Engineer: The surface this minibinder covers is rich in arginine and lysine, with a few nonpolar side chains among them. It spans strands, loops and helices of small ribosomal subunit protein bS16 from Rickettsia felis.

The target sequence is: MAVKIRLARGGAKKRPFYRVVVANATAPRDGDFLEKVGTYNPMLASDNSERVVLKKDRIEYWLGTGAKPTERVAKFIEQAGVTLPEKVKKEMEVKAKNRKVRPSKKEAKEA

The starting binder is: HSHEELLKMIDEILEEIEDILDDLDDIMDYNKDLIDYYAEQGGEAYEEWKRAVERFNIADEAWMAAEKLFNAVRKLQ

Co-folded model of the target and the binder:
Amino acid sequence: MAVKIRLARGGAKKRPFYRVVVANATAPRDGDFLEKVGTYNPMLASDNSERVVLKKDRIEYWLGTGAKPTERVAKFIEQAGVTLPEKVKKEMEVKAKNRKVRPSKKEAKEA
Amino acid sequence: HSHEELLKMIDEILEEIEDILDDLDDIMDYNKDLIDYYAEQGGEAYEEWKRAVERFNIADEAWMAAEKLFNAVRKLQ
């Protein structure tokens, strides 16, 4: 059974707030999870230390068991100084590469 | 055997929805940075600020809709 580290939505409409949770990949996203390992408040400024709060030791444990973070959570994990597994790093590189191919960059030149 | 193929198909759909959720989160993050950036620029950037706020809110609504889709699709298992 695949285990993910992903965001679980809380808060109200137009006031998002997330828990960072470890859960089975097929578990309902608004249901039970194995462990809460952080919070993310996108309403806070990027320089606010409370915007992303992670339980680093718990995240390292779950990464060691093979849990796969989503792209957004992986970014938070790296920003907190935690080393990501090589598989996750490669996945992020492929997604970033696909975004650079998007028309918006060519659009600036091809008008 | 065909049941296992159905479960695999459902798992693939769930993974695609998770990718959409990730993209929507990224759109929200990008527009939050724009909101903060344009707020520092003052009145000349008001229209850019306003559009960034709108895109942030649209992505938030889309995120919640995709979450509902995920929860519905998983019930096929």

How do they fit together?

Analyst: Two acidic binder helices lie across that basic surface, while the binder's Met28 and Phe56 cover a nonpolar patch around target Pro16. Every structure and effect on binding here is computed, not measured.

Engineer: What does Asp60→Glu do in the binder's second helix?

Analyst: It gives a poorer predicted binder. Asp60 forms a salt bridge with target Arg9, hydrogen-bonds to the backbone of Lys14 and rests against Pro16. Glutamate keeps the charge but may be too long for that arrangement, though this design has no reliable pose to check.

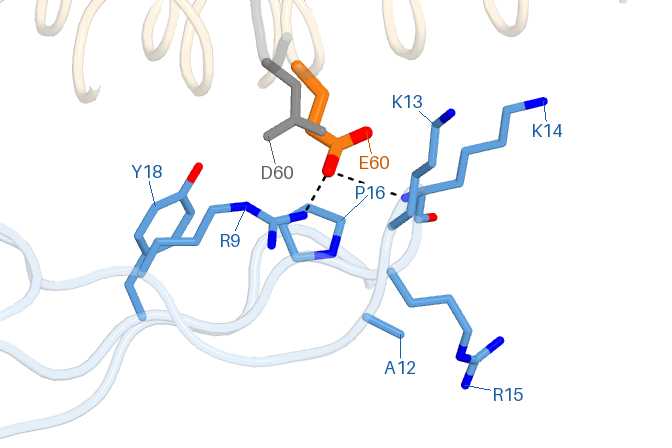
Asp60→Glu near target Arg9, Lys14 and Pro16, with the old side chain gray, the new one orange and target residues blue. Here and below, any dashes link polar atoms that lie close in one sampled model; the text follows the consensus of the predictions, so the two can differ.

Engineer: What about Glu18→Thr in the first helix, with Met64→Gln and Asn71→Glu in the second?

Analyst: That design is predicted to bind worse. Threonine cannot keep Glu18's salt bridges to target Lys4, Arg6 and Arg29. Met64 originally touches target Arg9, and Asn71 hydrogen-bonds to target Arg29 and Asp30. The new placement is uncertain, and the three effects cannot be separated.

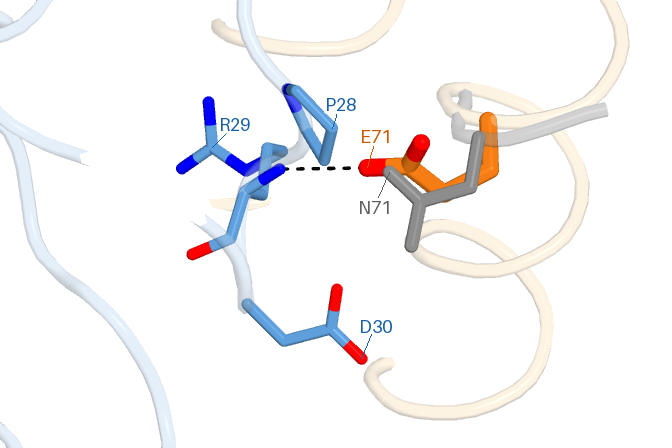
Asn71→Glu beside target Pro28, Arg29 and Asp30.

Engineer: And the neighboring pair Trp63→Val and Met64→Trp?

Analyst: Predicted binding is about the same, so the starting design stays. Position 63 keeps target Arg9 but loses Tyr18, while the new tryptophan reaches target Lys13 as well as Arg9. The gains and losses may cancel.

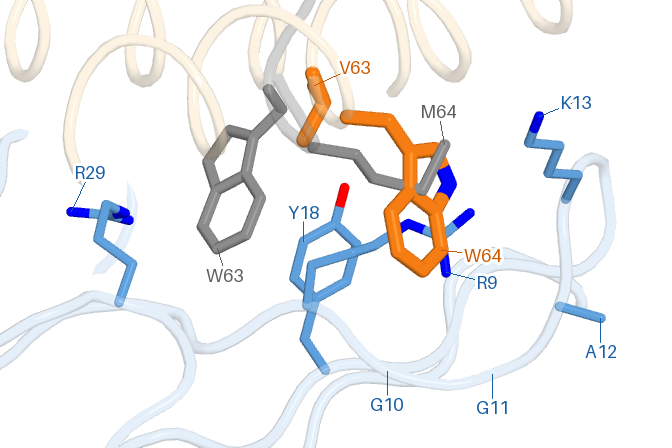
Trp63→Val and Met64→Trp with target Arg9, Lys13 and Tyr18.

Engineer: How does Asp29→Gln in the first helix fare?

Analyst: It is predicted to bind about equally well. Salt bridges to target Arg51 and Arg72 give way to a hydrogen bond and packing with Tyr40, suggesting that a neutral polar group can serve here too.

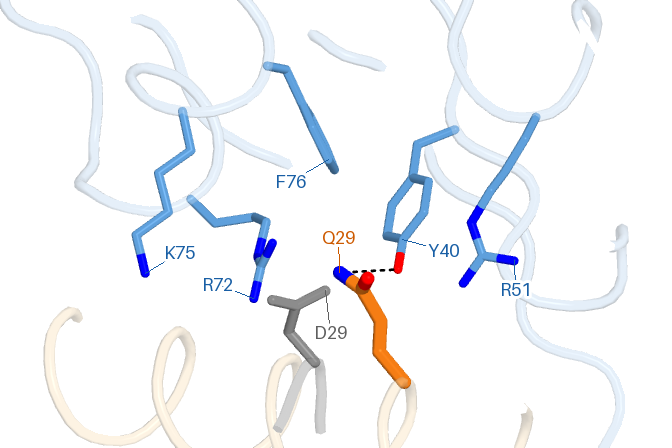
Asp29→Gln among target Tyr40, Arg51 and Arg72.

Engineer: Suppose the starting design takes Asp26→Asn, Asn57→Phe and Glu67→Asp.

Analyst: It becomes a far better predicted binder, and all three carry forward. Asn26 gives up a salt bridge to target Arg99. Phe57 keeps contact with target Lys14 and adds nonpolar Met43, while the shorter Asp67 gains a salt bridge to target Arg29. Binder Lys32 also engages target Met43 and Leu44. No single mutation can take the credit.

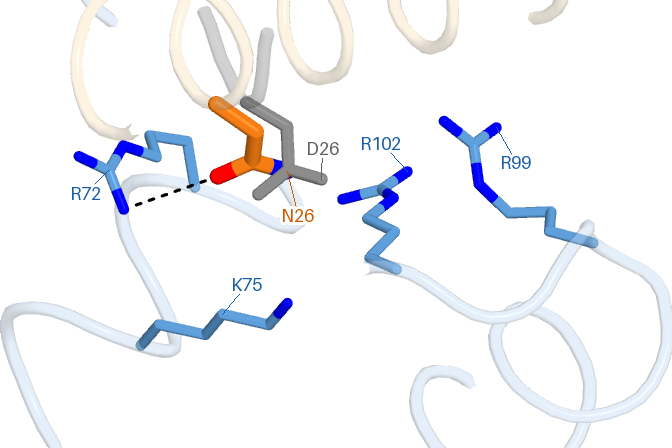
Asp26→Asn near target Arg72, Lys75 and Arg99.

Engineer: From there, what do Asp22→Arg and Asn71→Arg do?

Analyst: They are predicted to destabilize the complex greatly. Binder Asp22 hydrogen-bonds to the backbone of target Glu71 and Arg72, and binder Asn71 to that of target Arg29. No dependable pose emerges, but long, positive side chains plausibly suit this basic surface poorly.

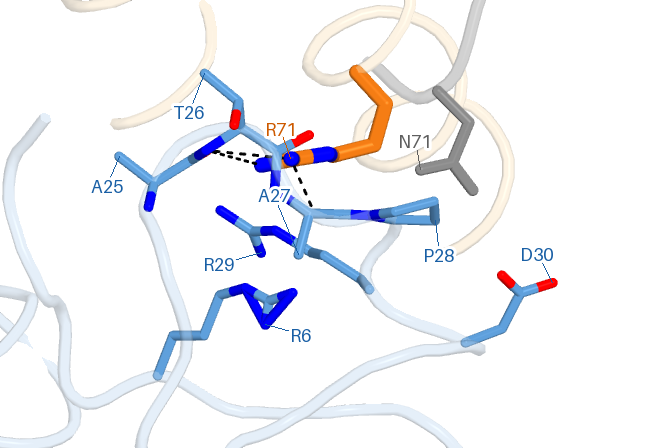
Asn71→Arg with target Pro28, Arg29 and Asp30.

Engineer: What about Lys32→Met with Asn71→Gln?

Analyst: The pair makes a much poorer predicted binder. Methionine cannot replace lysine's hydrogen bond to the backbone of target Met43, and glutamine may overshoot the backbone of target Arg29. Both are inferences, since the new contacts are unresolved.

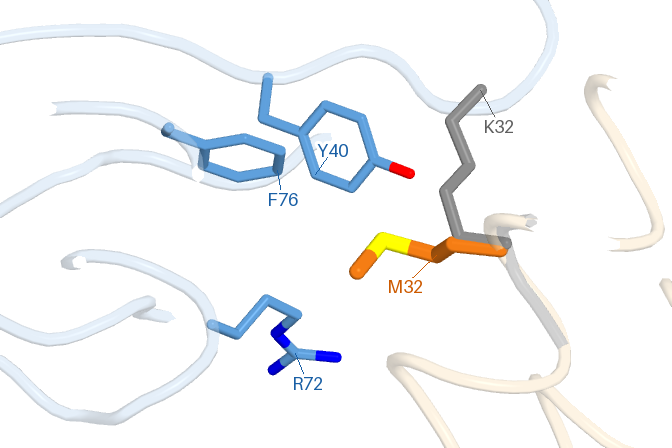
Lys32→Met, with the old binder laid onto the new pose, near target Tyr40, Arg72 and Phe76.

Engineer: And Asn71→Gln with Arg74→Phe?

Analyst: This design is also predicted to bind far worse. Arg74 hydrogen-bonds to the backbone of target Thr26, which a phenyl ring cannot do, and lies against Ala27 and Pro28. The new pose is unreliable. Suspicion falls on replacing Asn71, although it has not been changed alone.

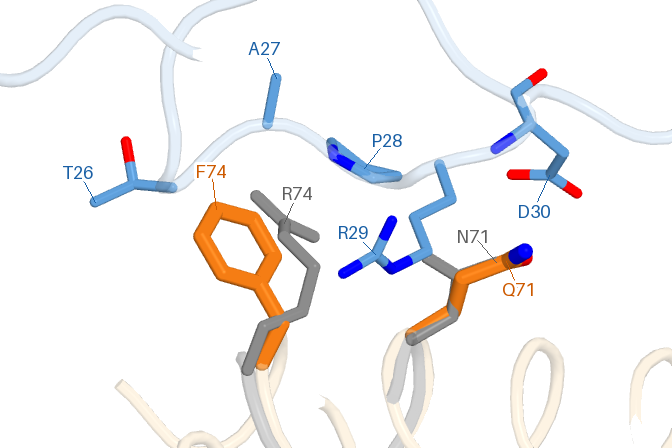
Asn71→Gln and Arg74→Phe along target Thr26 through Asp30.

Engineer: How do Leu34→Asp, Phe57→Asp and Phe70→Gln turn out?

Analyst: Predicted binding is far worse. The rings that cover target Lys14, Met43 and Arg29 are gone, and the binder cannot be placed with confidence. Leu34 has no lasting target contact, but aspartate there might weaken the first helix.

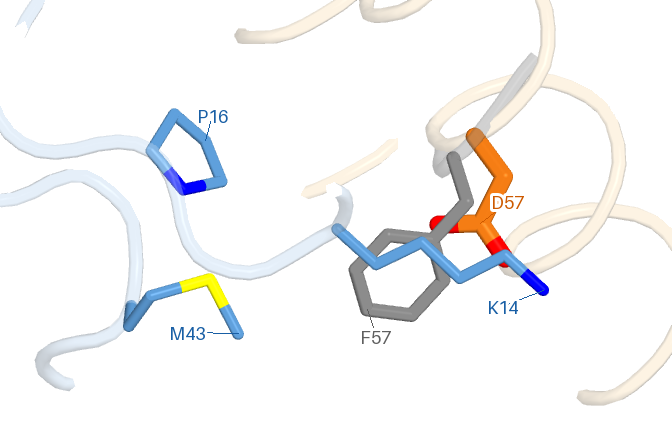
Phe57→Asp beside target Lys14, Pro16 and Met43.

Engineer: What does Asp33→Glu do?

Analyst: It leaves predicted binding essentially unchanged and is not kept. Asp33 only grazes target Ser46, and glutamate finds no regular partner, as might be expected at the edge of an interface.

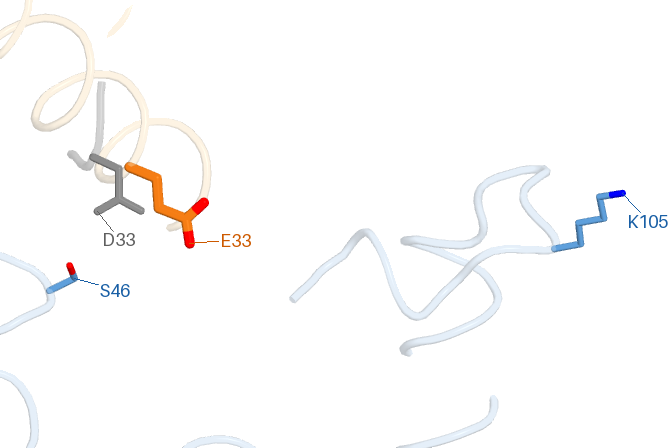
Asp33→Glu with target Ser46 and Lys105.

Engineer: What happens with the reversions Asn26→Asp and Asp67→Glu?

Analyst: They are predicted to destabilize the complex. Asp26 gains salt bridges to target Arg72 and Lys75, but Glu67 loses the one to target Arg29, and binder Asp22 loses its hydrogen bonds to the target backbone. Where charges pair may matter more than simply adding pairs.

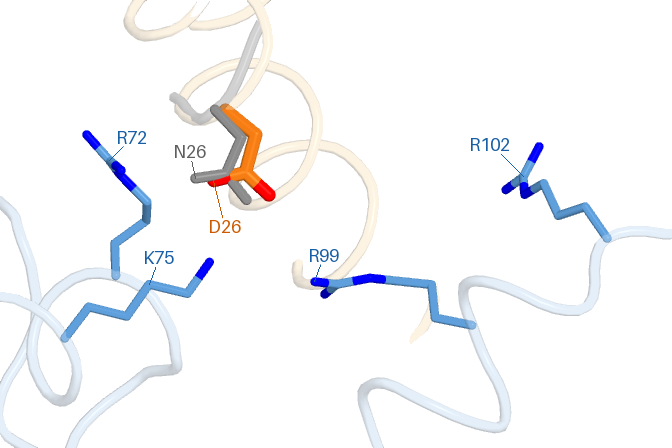
Asn26→Asp near target Arg72, Lys75 and Arg99.

Engineer: And Arg74→Gln, near the end of the second helix?

Analyst: It is neither a better nor a poorer predicted binder, so arginine stays. Glutamine loses the hydrogen bond to target Thr26 and only skims that loop, which suggests the bond is dispensable.

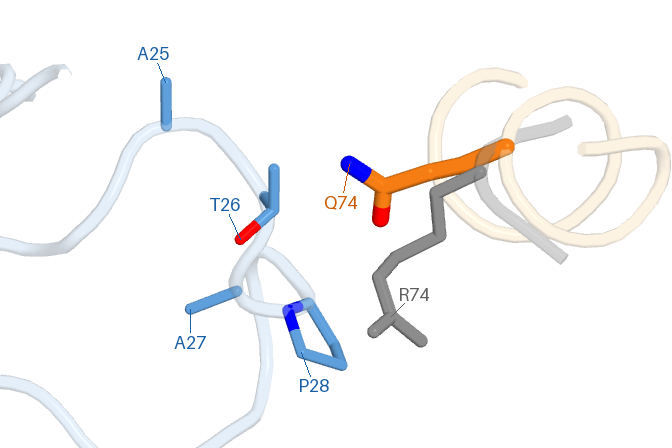
Arg74→Gln along target Ala25, Thr26, Ala27 and Pro28.

Engineer: What comes of Asp22→His with Tyr37→Gln?

Analyst: The design is predicted to bind much worse. His22 hydrogen-bonds to target Glu71 and Arg99 in place of aspartate's backbone contacts. The binder shifts, losing the salt bridges from its Asp19 and Asp23 to target Lys95 and Arg99. Position 37 has no consistent target contact either way, so position 22 is the likelier cause.

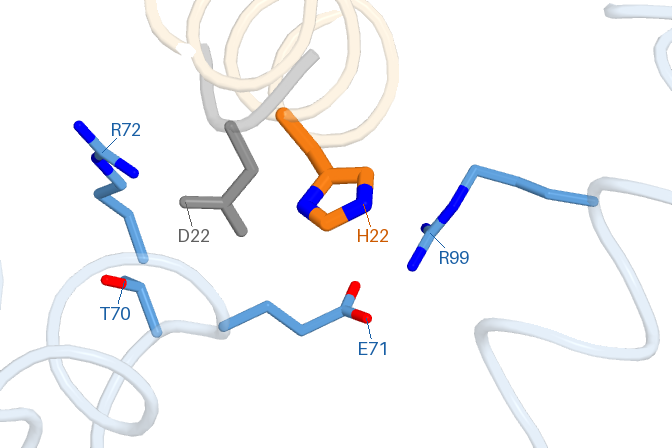
Asp22→His among target Glu71, Arg72 and Arg99.

Engineer: How about Asp25→Leu in the first helix and Ile58→Ala in the second?

Analyst: Together they are predicted to stabilize the complex greatly, making this the best design so far. Asp25 merely leans on target Arg72. Leu25 keeps that contact, adds a hydrogen bond from its own backbone and reaches target Tyr18. Covering that ring with a nonpolar side chain may explain the gain, though Ala58, off the interface, could contribute indirectly.

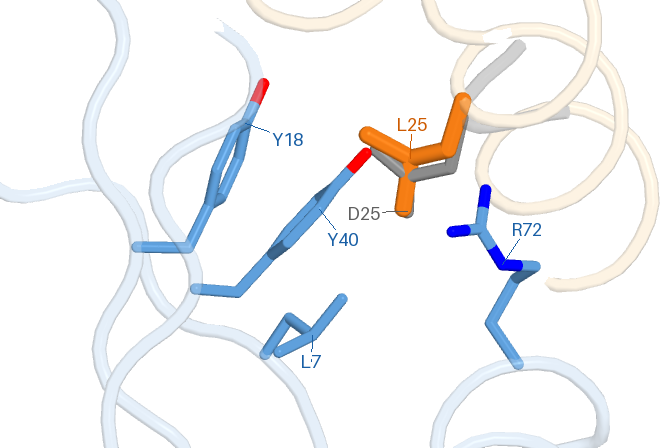
Asp25→Leu with target Leu7, Tyr18, Tyr40 and Arg72.

Engineer: On that design, what does Leu25→Tyr do?

Analyst: It makes a far poorer predicted binder. Tyrosine touches target Leu7 and Tyr40 as well as Tyr18 and Arg72, but loses the backbone hydrogen bond. The contacts alone don't explain so large a drop, though the ring may be too bulky.

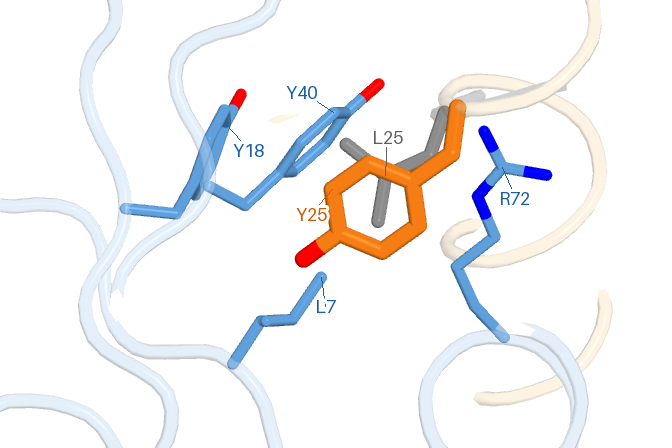
Leu25→Tyr with target Leu7, Tyr18, Tyr40 and Arg72.

Engineer: And Asp67→Trp with Phe70→Glu?

Analyst: That combination is predicted to bind worse. Both positions still touch target Arg29, but the salt bridge moves from 67 to 70, and Trp67 also meets target Asp30. The arginine seems better served by an acid at 67 and a ring at 70.

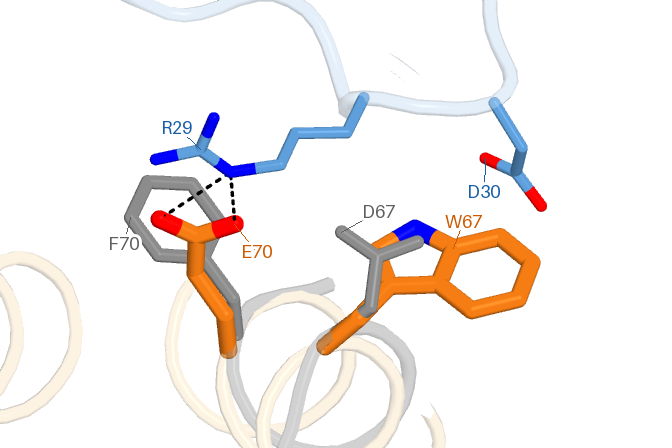
Asp67→Trp and Phe70→Glu beside target Arg29 and Asp30.

Engineer: What about the reversions Asn26→Asp and Phe57→Asn?

Analyst: The result is a poorer predicted binder than the best design so far. Position 26 trades a hydrogen bond to target Arg72 for salt bridges to Arg72 and Lys105, while Asn57 still touches target Lys14. As in the earlier design restoring Asp26, binder Asp22 loses its bonds to the target backbone, hinting that neutral Asn26 helps seat this helix.

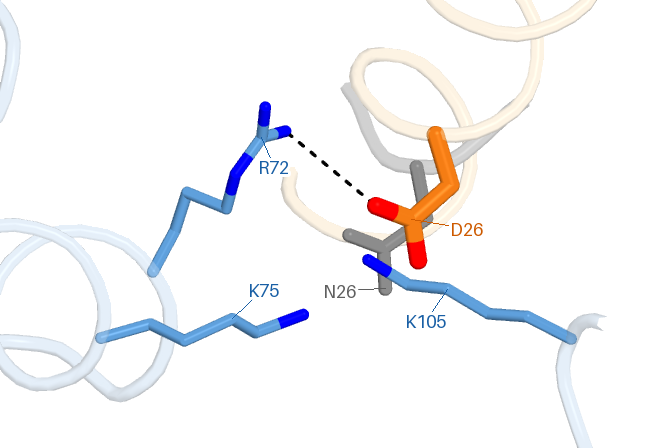
Asn26→Asp near target Arg72, Lys75 and Lys105.

Engineer: How does Trp63→Ala fare?

Analyst: It is predicted to bind slightly better, and it is kept. Tryptophan lies against target Arg9 and Tyr18, whereas alanine scarcely reaches Tyr18. Binder Glu15 and Glu18 gain salt bridges to target Lys4 and Arg6, respectively, though Leu25 loses its backbone hydrogen bond. Less bulk may let the helices settle a little differently.

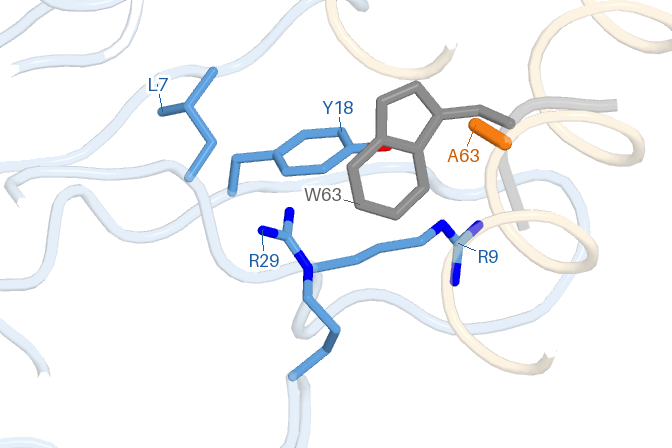
Trp63→Ala among target Leu7, Arg9, Tyr18 and Arg29.

Engineer: Which design is best overall?

Analyst: The one carrying Asp25→Leu, Asp26→Asn, Asn57→Phe, Ile58→Ala, Trp63→Ala and Glu67→Asp. It is predicted to bind far better than the start, with a confidently modelled interface.

Its sequence is: HSHEELLKMIDEILEEIEDILDDLLNIMDYNKDLIDYYAEQGGEAYEEWKRAVERFFAADEAAMAADKLFNAVRKLQ

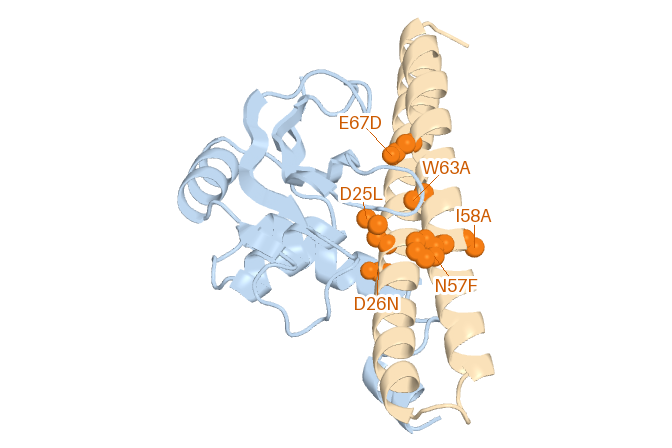
The whole final complex, with the target pale blue, the binder pale orange and side chains that differ from the start as orange spheres.

Engineer: So what does this target want from a binder?

Analyst: The predictions favor well-placed acids around a nonpolar center. Binder Glu15, Glu18, Asp19, Asp23, Asp29, Asp60 and Asp67 pair with the target's lysines and arginines, with short aspartate preferred at 60 and possibly 67. Binder Leu25 covers target Tyr18 and Tyr40, while binder Met28 and Phe56 cover target Pro16 and Pro42. Phenylalanines at 57 and 70 rest on target Lys14 and Arg29, and a small residue suffices at 63.

They also favor keeping binder Asp22, Lys32 and Asn71, which hydrogen-bond to the target backbone, and a neutral amide at 26, although that evidence comes from combined mutations. Positions 29, 33 and 74 tolerate the polar replacements tried. The changes to avoid are tyrosine at 25, glutamate at 60, swapping the acid and ring at 67 and 70, and probably larger side chains at 22 or 71 and polar replacements for the rings at 57 and 70.